Q: The target is a MarR-family DNA-binding transcriptional regulator from Streptosporangiaceae: MTASGLAAAEQITPQSMAVILAALHDQGFVDRVPDPHDRRQILWSVTTRGREAVAEDRARRARWLVTAIDEELTDEETARLRDAARLLNRIMDRSETDGS

The starting design is a 91-residue minibinder: GAKKIFNKFKSIYKLIQLVFEIILVLDPDDALEIAREIRKAIHKLRRSFRKYKKKSPNKELEEGYNEFEKKLDKTVSALDKRVTLLALINQ

The two are predicted to dock like this:
């Protein structure tokens, strides 16, 4: 996807998207490839390292969360945490209406 | 007073951070729309806080305000990056 396409999809300026992509590129998480059908265009794609970083974060966070729940929380506290997560999902649904 | 309003900003930030931790655990295709929403929320929170800080300066809370703004900046940067990565993964 081009930088301008990403900027439009995320509803931010092209300048802001360029800064984000530069930072991700410096970390080795994304790379740019000329479009084989239009060599004036640059396509951004996630690298193998970028995919692994997302997967590692997910695996580490899931294990930490499960460990913290099993070792530190009562059944009642775990149930309250699940109720809070359901509330967050409702709040996220409302955020799309710009209600507050 | 000013401390109560500042605490309201901090409470909203804590909620955004909790959702951010949840999206880190989700598969990329489940996480993207939630991440987009909290990216919008953290940008709005930072903009609102900067406006509040400028409108209602408070010397007793100034150090706390500056520290909180640094946290907002870090979270904005992290969410901007996460949303972009997830969007590219899911394309």
């Amino acid at each position: 996807m081009t930088a301008s396409g990403l900027a439009a999809a995320e509803q931010i300026t092209p300048q802001s998207m360029a800064v984000i992509l530069a930072a991700l590129h410096d970390q080795g998480f994304v790379d740019r490839v000329p479009d084989p059908h239009d060599r004036r265009q640059i396509l951004w794609s996630v690298t193998t390292r970028g995919r692994e970083a997302v997967a590692e974060d997910r695996a580490r966070r899931a294990r930490w969360l499960v460990t913290a729940i099993d070792e530190e929380l009562t059944d009642e506290e775990t149930a309250r945490l699940r109720d809070a997560a359901r509330l967050l999902n409702r709040i996220m649904d409302r955020s799309e209406t710009d209600g507050s | 007073g000013a401390k109560k309003i500042f605490n309201k900003f901090k409470s909203i930030y804590k909620l955004i951070q909790l959702v951010f931790e949840i999206i880190l655990v989700l598969d990329p295709d489940d996480a993207l729309e939630i991440a987009r929403e909290i990216r919008k929320a953290i940008h709005k929170l930072r903009r609102s806080f900067r406006k509040y800080k400028k409108k209602s300066p408070n010397k007793e809370l100034e150090e706390g305000y500056n520290e909180f703004e640094k946290k907002l900046d870090k979270t904005v940067s992290a969410l901007d990056k996460r949303v972009t990565l997830l969007a590219l993964i899911n394309q």

What does the site look like?

A: It is mostly helical. Binder helix 1 lies against target R58, R61, A62 and L88, while helix 3 covers a hydrophobic patch including target I20, L24, F29, V46 and V54. All structures and binding outcomes here are computer predictions, not measurements.

Q: What does the first round, L85P in helix 3, do?

A: It is computed to be highly unfavorable. The leucine rests on target L24 and F29, and with proline the binder has no reliable placement. Proline probably disrupts the helix as well as removing hydrophobic contact. The start remains the working design, the base for each replacement.

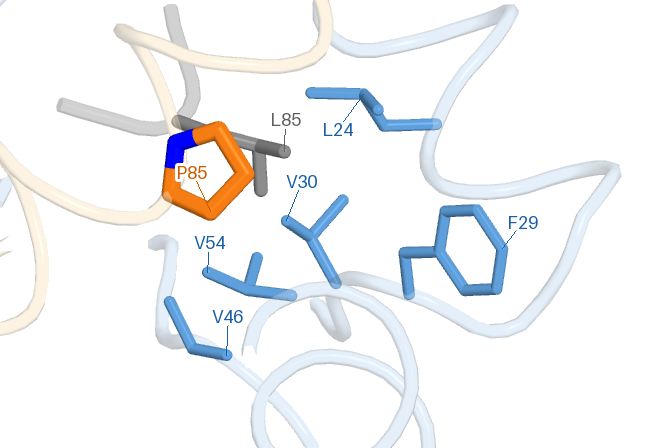
L85P near target L24, F29, V46 and V54, with the old side chain gray, the new one orange and target residues blue. These views use one predicted model apiece and draw its polar contacts as dashes; a bond that most other predictions lack is treated as absent in the text.

Q: And L24R, in helix 1?

A: Predicted binding is about the same. Both side chains lie against target R61, and the added like charge seems tolerated. Leucine stays.

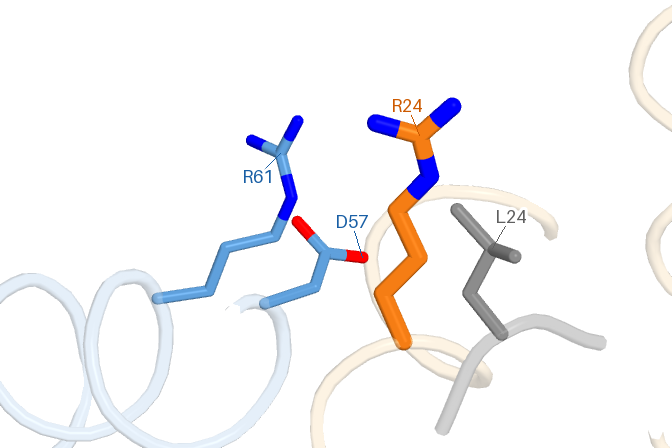
L24R beside target D57 and R61.

Q: How does R36T fare in helix 2?

A: It is computed to be neutral and is not kept. The salt bridge to target E10 disappears, but new contacts may compensate, including a hydrogen bond from binder T84 to that glutamate.

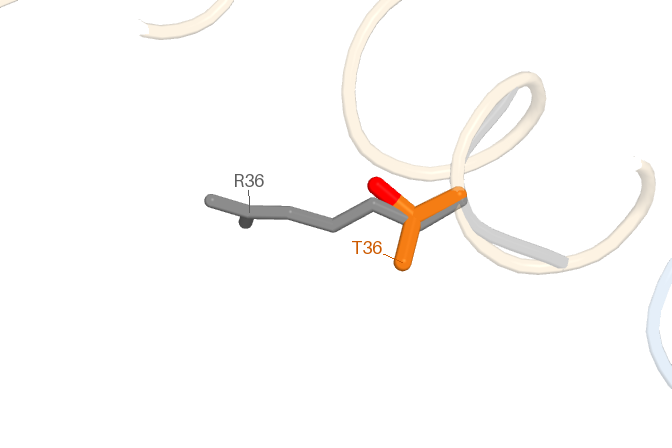
R36T, with the old binder overlaid on the new pose and no target residue near enough to draw.

Q: What about L24H?

A: The prediction hardly moves. Histidine keeps leucine's contact with target R61 and adds a hydrogen bond to target D57, perhaps worth little where water competes. Leucine stays.

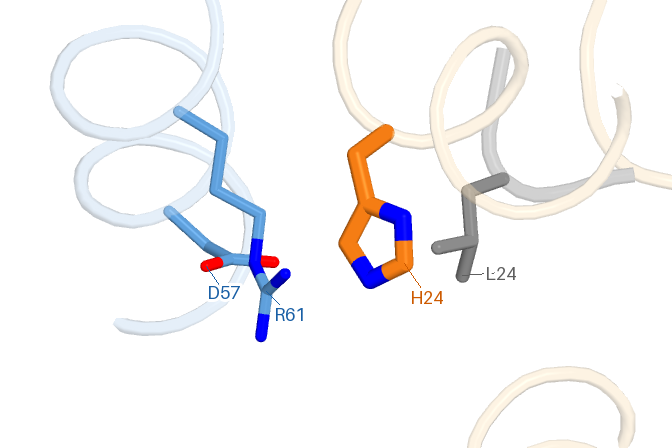
L24H with target D57 and R61.

Q: Does I22L, in helix 1, matter?

A: It is predicted to bind about as well. Leucine reaches target L65, where isoleucine has no lasting contact, but this brings no clear gain and is not adopted.

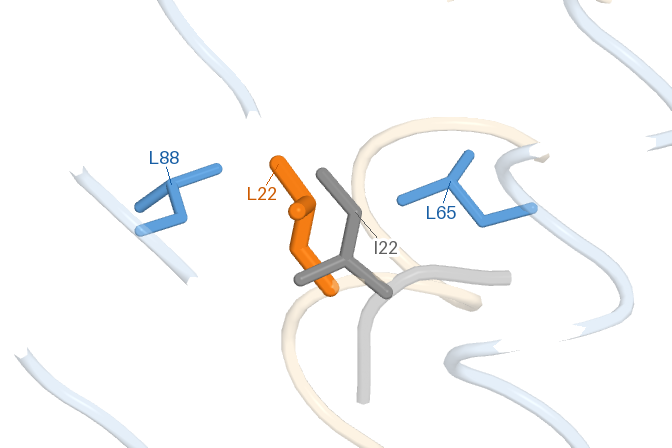
I22L near target L65 and L88.

Q: And I89M, in helix 3?

A: This round is computed to be neutral. Either hydrophobic side chain covers target V46 and V54, and the working design keeps isoleucine.

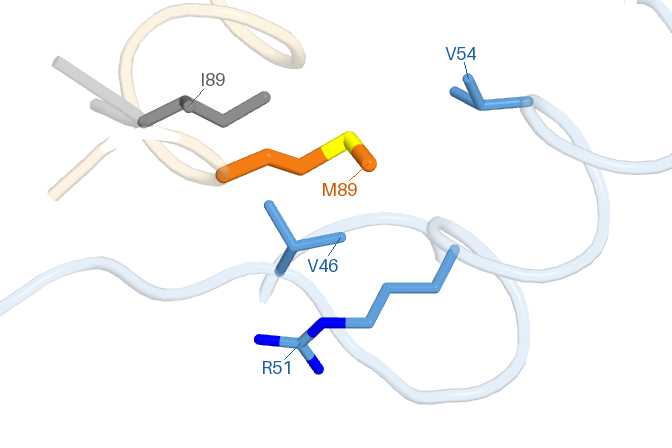
I89M among target V46, R51 and V54.

Q: What happens with I16R, in helix 1?

A: It is predicted to bind far better and becomes the working design. Isoleucine has no stable partner, whereas arginine forms a salt bridge with target D93, lies along target M92, and hydrogen-bonds to target N89 and the M92 backbone. The binder also shifts, bringing its L15 onto target M92 and its V19 onto target A85. The gain may reflect both the polar contacts and this new seating.

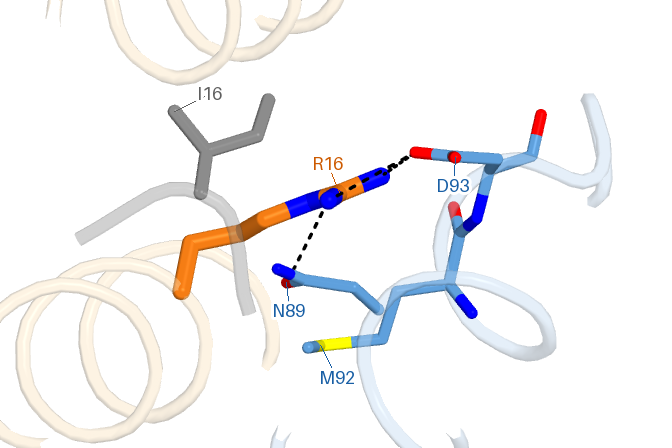
I16R with target N89, M92 and D93.

Q: What does I23Q do, further along that helix?

A: It is computed to be unfavorable, so isoleucine stays. Isoleucine touches target A85 and R86; glutamine keeps A85 and hydrogen-bonds to the target R82 backbone. The cost may lie elsewhere, as binder E37 approaches the like-charged target D93 and binder V25 leaves target A62.

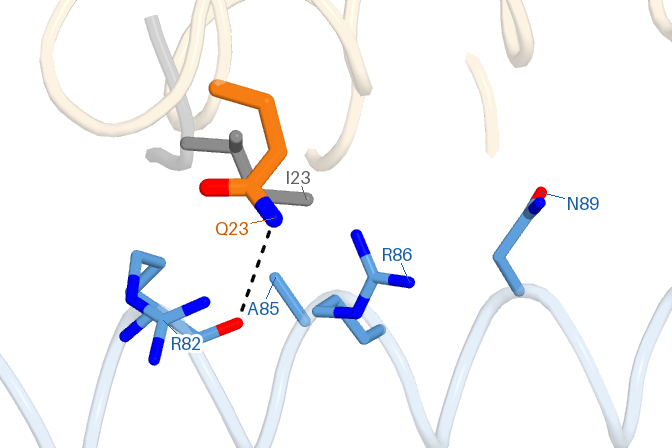
I23Q near target R82, A85, R86 and N89.

Q: And I22Y?

A: This variant is predicted to bind worse and is dropped. In the current pose isoleucine nestles against target L65 and L81, while tyrosine holds no consistent contact. Its ring is probably too bulky here.

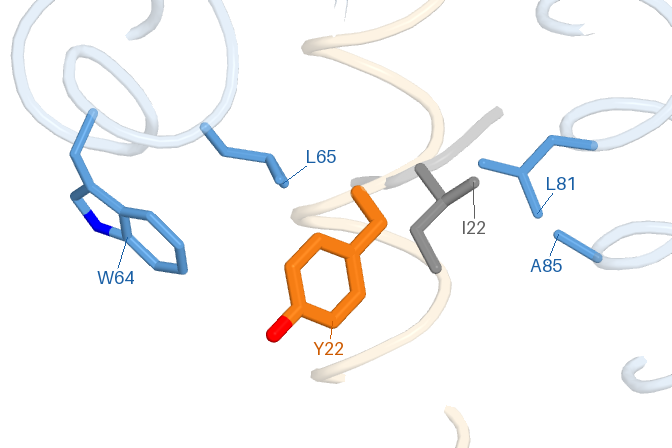
I22Y near target W64, L65, L81 and A85.

Q: How about R16M?

A: It is computed to be strongly unfavorable. Methionine touches target L88 and M92 but cannot supply arginine's hydrogen bonds or salt bridge. The binder shifts and recovers some starting contacts, suggesting that a hydrophobic side chain here fails to hold the newer seating. Arginine stays.

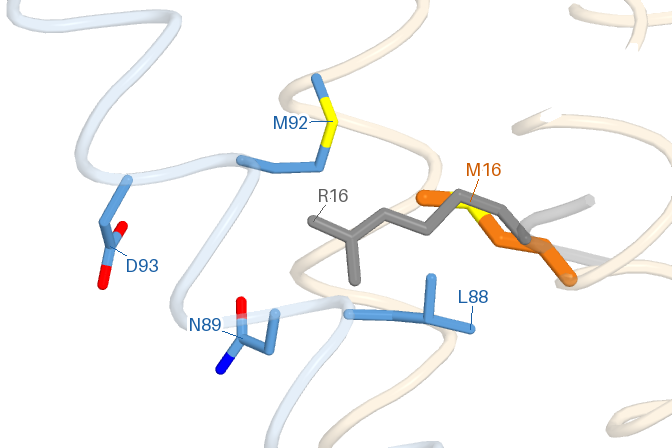
R16M with target L88, N89, M92 and D93.

Q: What comes of R82L, in helix 3?

A: The design is predicted to bind better, and the replacement is carried forward. A salt bridge with target D57 gives way to contact with target V54. Leucine plausibly extends the hydrophobic face formed by binder L85 and I89, though a new salt bridge from binder D30 to target R86 may contribute.

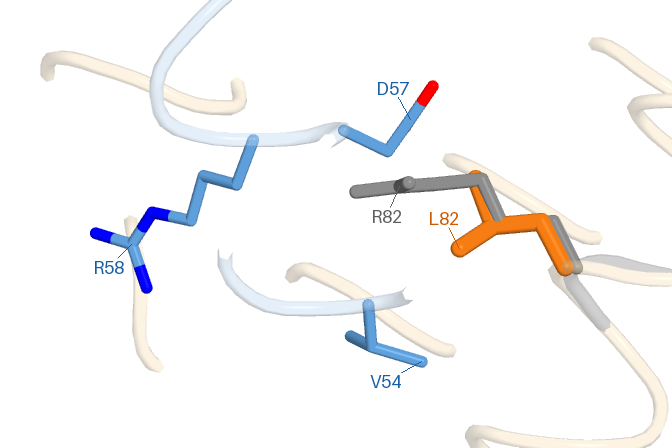
R82L beside target V54, D57 and R58.

Q: And R16Y on that design?

A: It is predicted to bind worse and is set aside. Arginine by now reaches target E96 as well as N89, M92 and D93, and tyrosine keeps none of these partners. Binder I12 and L15 also lose target M92, so a rigid ring seems to fit poorly.

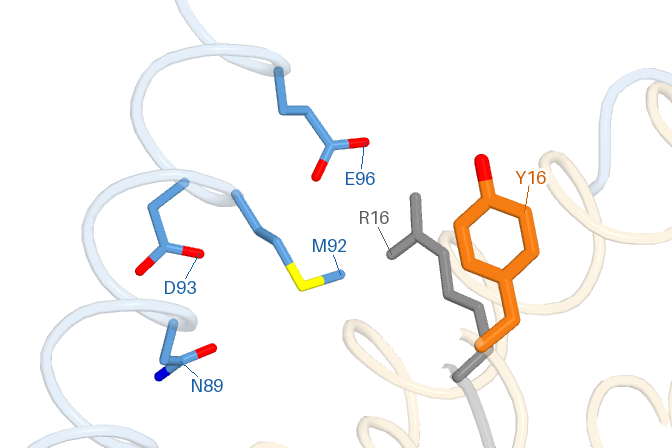
R16Y near target N89, M92, D93 and E96.

Q: What about E21D, in helix 1?

A: Computed binding is essentially unchanged. Glutamate now only grazes target R61, W64 and L65. The shorter aspartate forms a salt bridge with that arginine, to no evident benefit, and is not kept.

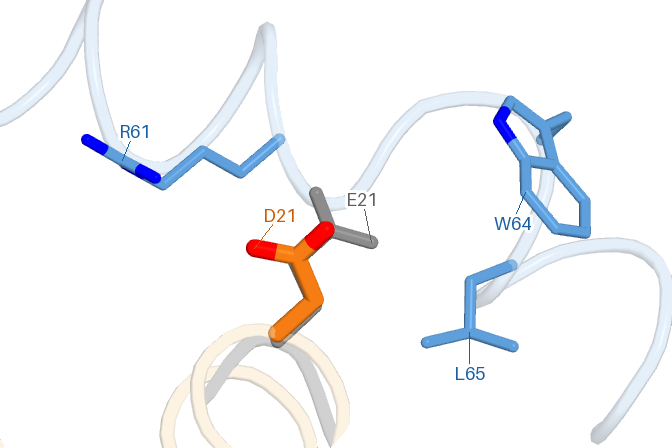
E21D with target R61, W64 and L65.

Q: How does I22W do?

A: This replacement is computed to be unfavorable, so isoleucine remains. Tryptophan retains target L65 and A85 but loses L81. With leucine tolerated earlier and both aromatics disfavored, the position appears to suit a medium aliphatic side chain.

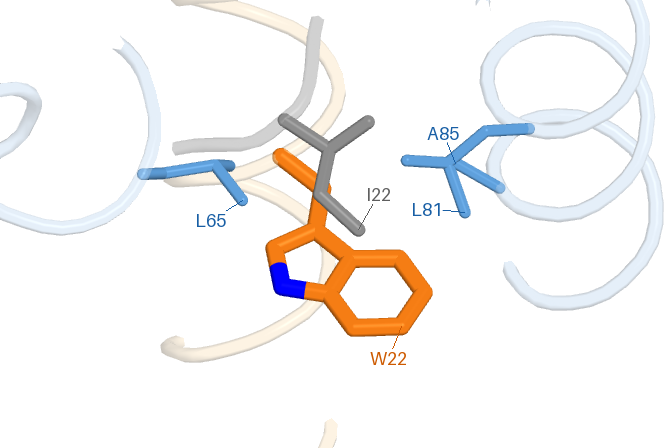
I22W among target L65, L81 and A85.

Q: And R16E?

A: It is predicted to bind about equally well, and arginine stays. Glutamate touches target M92 but loses the hydrogen bonds and the salt bridges to target D93 and E96. The contacts do not explain this tolerance. A flexible, charged side chain may matter more here than the sign of its charge.

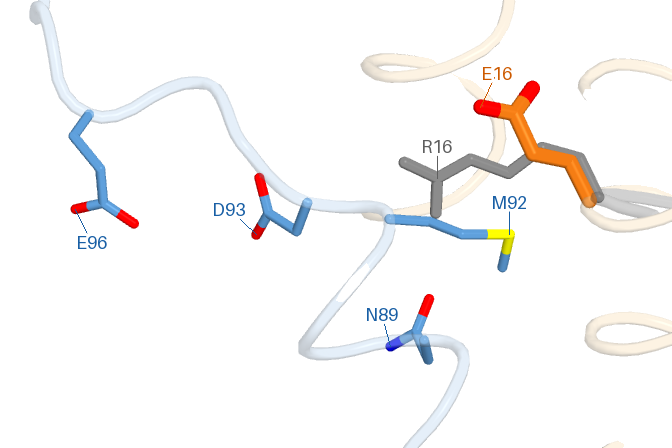
R16E near target N89, M92, D93 and E96.

Q: What does R36E do?

A: The round is computed to be neutral, leaving the working design as it is. Glutamate gives up the salt bridge to target E10 and just brushes target A9. As with threonine, binder T84 gains a hydrogen bond to target E10, so the bridge looks dispensable.

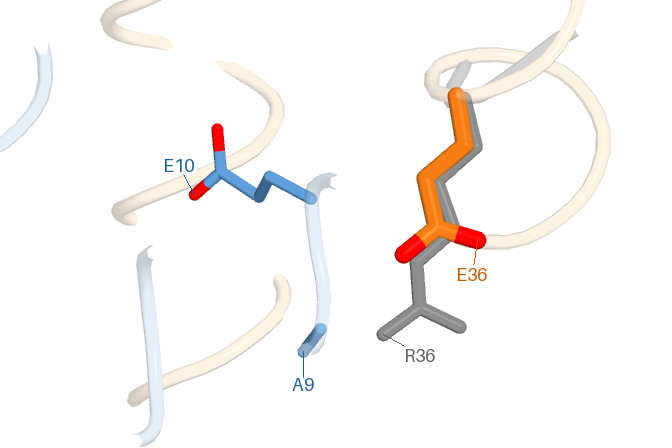
R36E near target A9 and E10.

Q: What about I23Q on the present working design?

A: This time it is computed to be favorable, and it is kept. Glutamine trades isoleucine's contacts with target A85 and R86 for a hydrogen bond to target N89, a natural pairing of amides. Binder L26 also gains a backbone hydrogen bond with target R82. Only the binder's R82L separates this from the earlier attempt, so that replacement may alter how helix 1 settles.

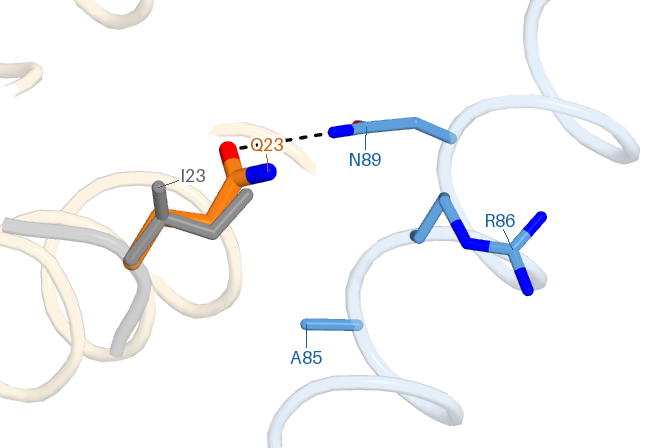
I23Q with target A85, R86 and N89.

Q: And Y52F, in helix 2?

A: Predicted binding stays level. Neither ring engages the target in a lasting way, so the hydroxyl probably matters little. Tyrosine stays.

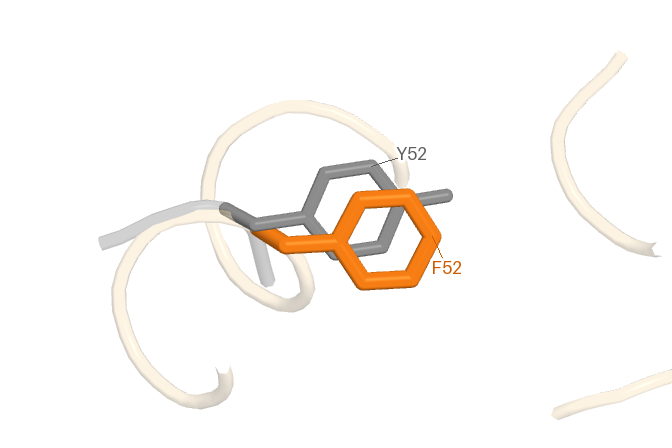
Y52F, with no target residue near enough to draw.

Q: How does L15I fare in helix 1?

A: It is computed to make little difference and is not adopted. Leucine touches target L88 and M92, while isoleucine keeps only M92, which apparently suffices.

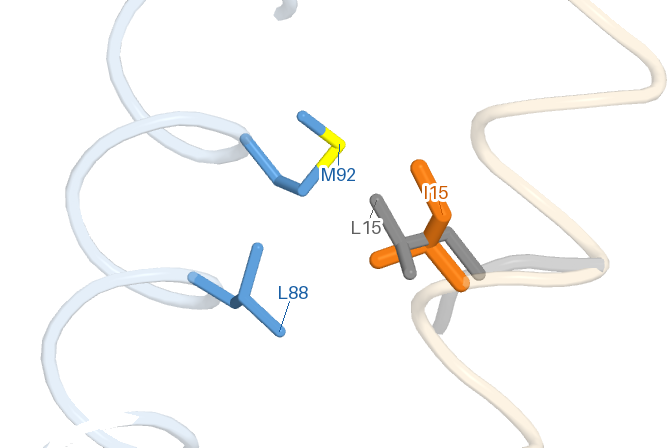
L15I beside target L88 and M92.

Q: Which design is best overall?

A: The one carrying I16R/I23Q/R82L, which has a confidently modelled interface and is predicted to bind far better than the start: GAKKIFNKFKSIYKLRQLVFEIQLVLDPDDALEIAREIRKAIHKLRRSFRKYKKKSPNKELEEGYNEFEKKLDKTVSALDKLVTLLALINQ

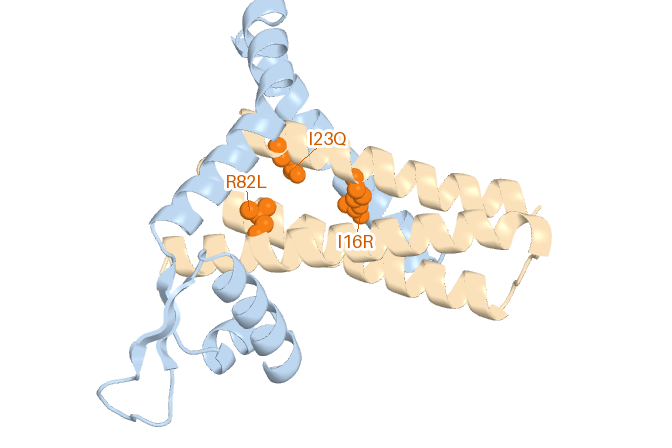
The final complex, with the target pale blue, the binder pale orange and the side chains changed by I16R/I23Q/R82L as orange spheres.

Q: So what does this target want from a binder?

A: The predictions favor two gripping helices. On binder helix 1, they favor a flexible, charged residue at 16, where arginine meets target N89, M92, D93 and E96, although glutamate does about as well. Glutamine at 23 also reaches target N89, but helps only with leucine at binder position 82. Aliphatic side chains at binder positions 15, 19, 22, 25 and 26 cover target L65, L81, A85, L88 and M92.

On helix 3, they favor hydrophobic residues at binder positions 82, 85 and 89, against target L24, F29, V46 and V54. Binder positions 21, 24, 36 and 52 appear indifferent to the replacements tried. The predictions disfavor proline at binder position 85, aromatic rings at 22, and isoleucine, methionine or tyrosine at 16.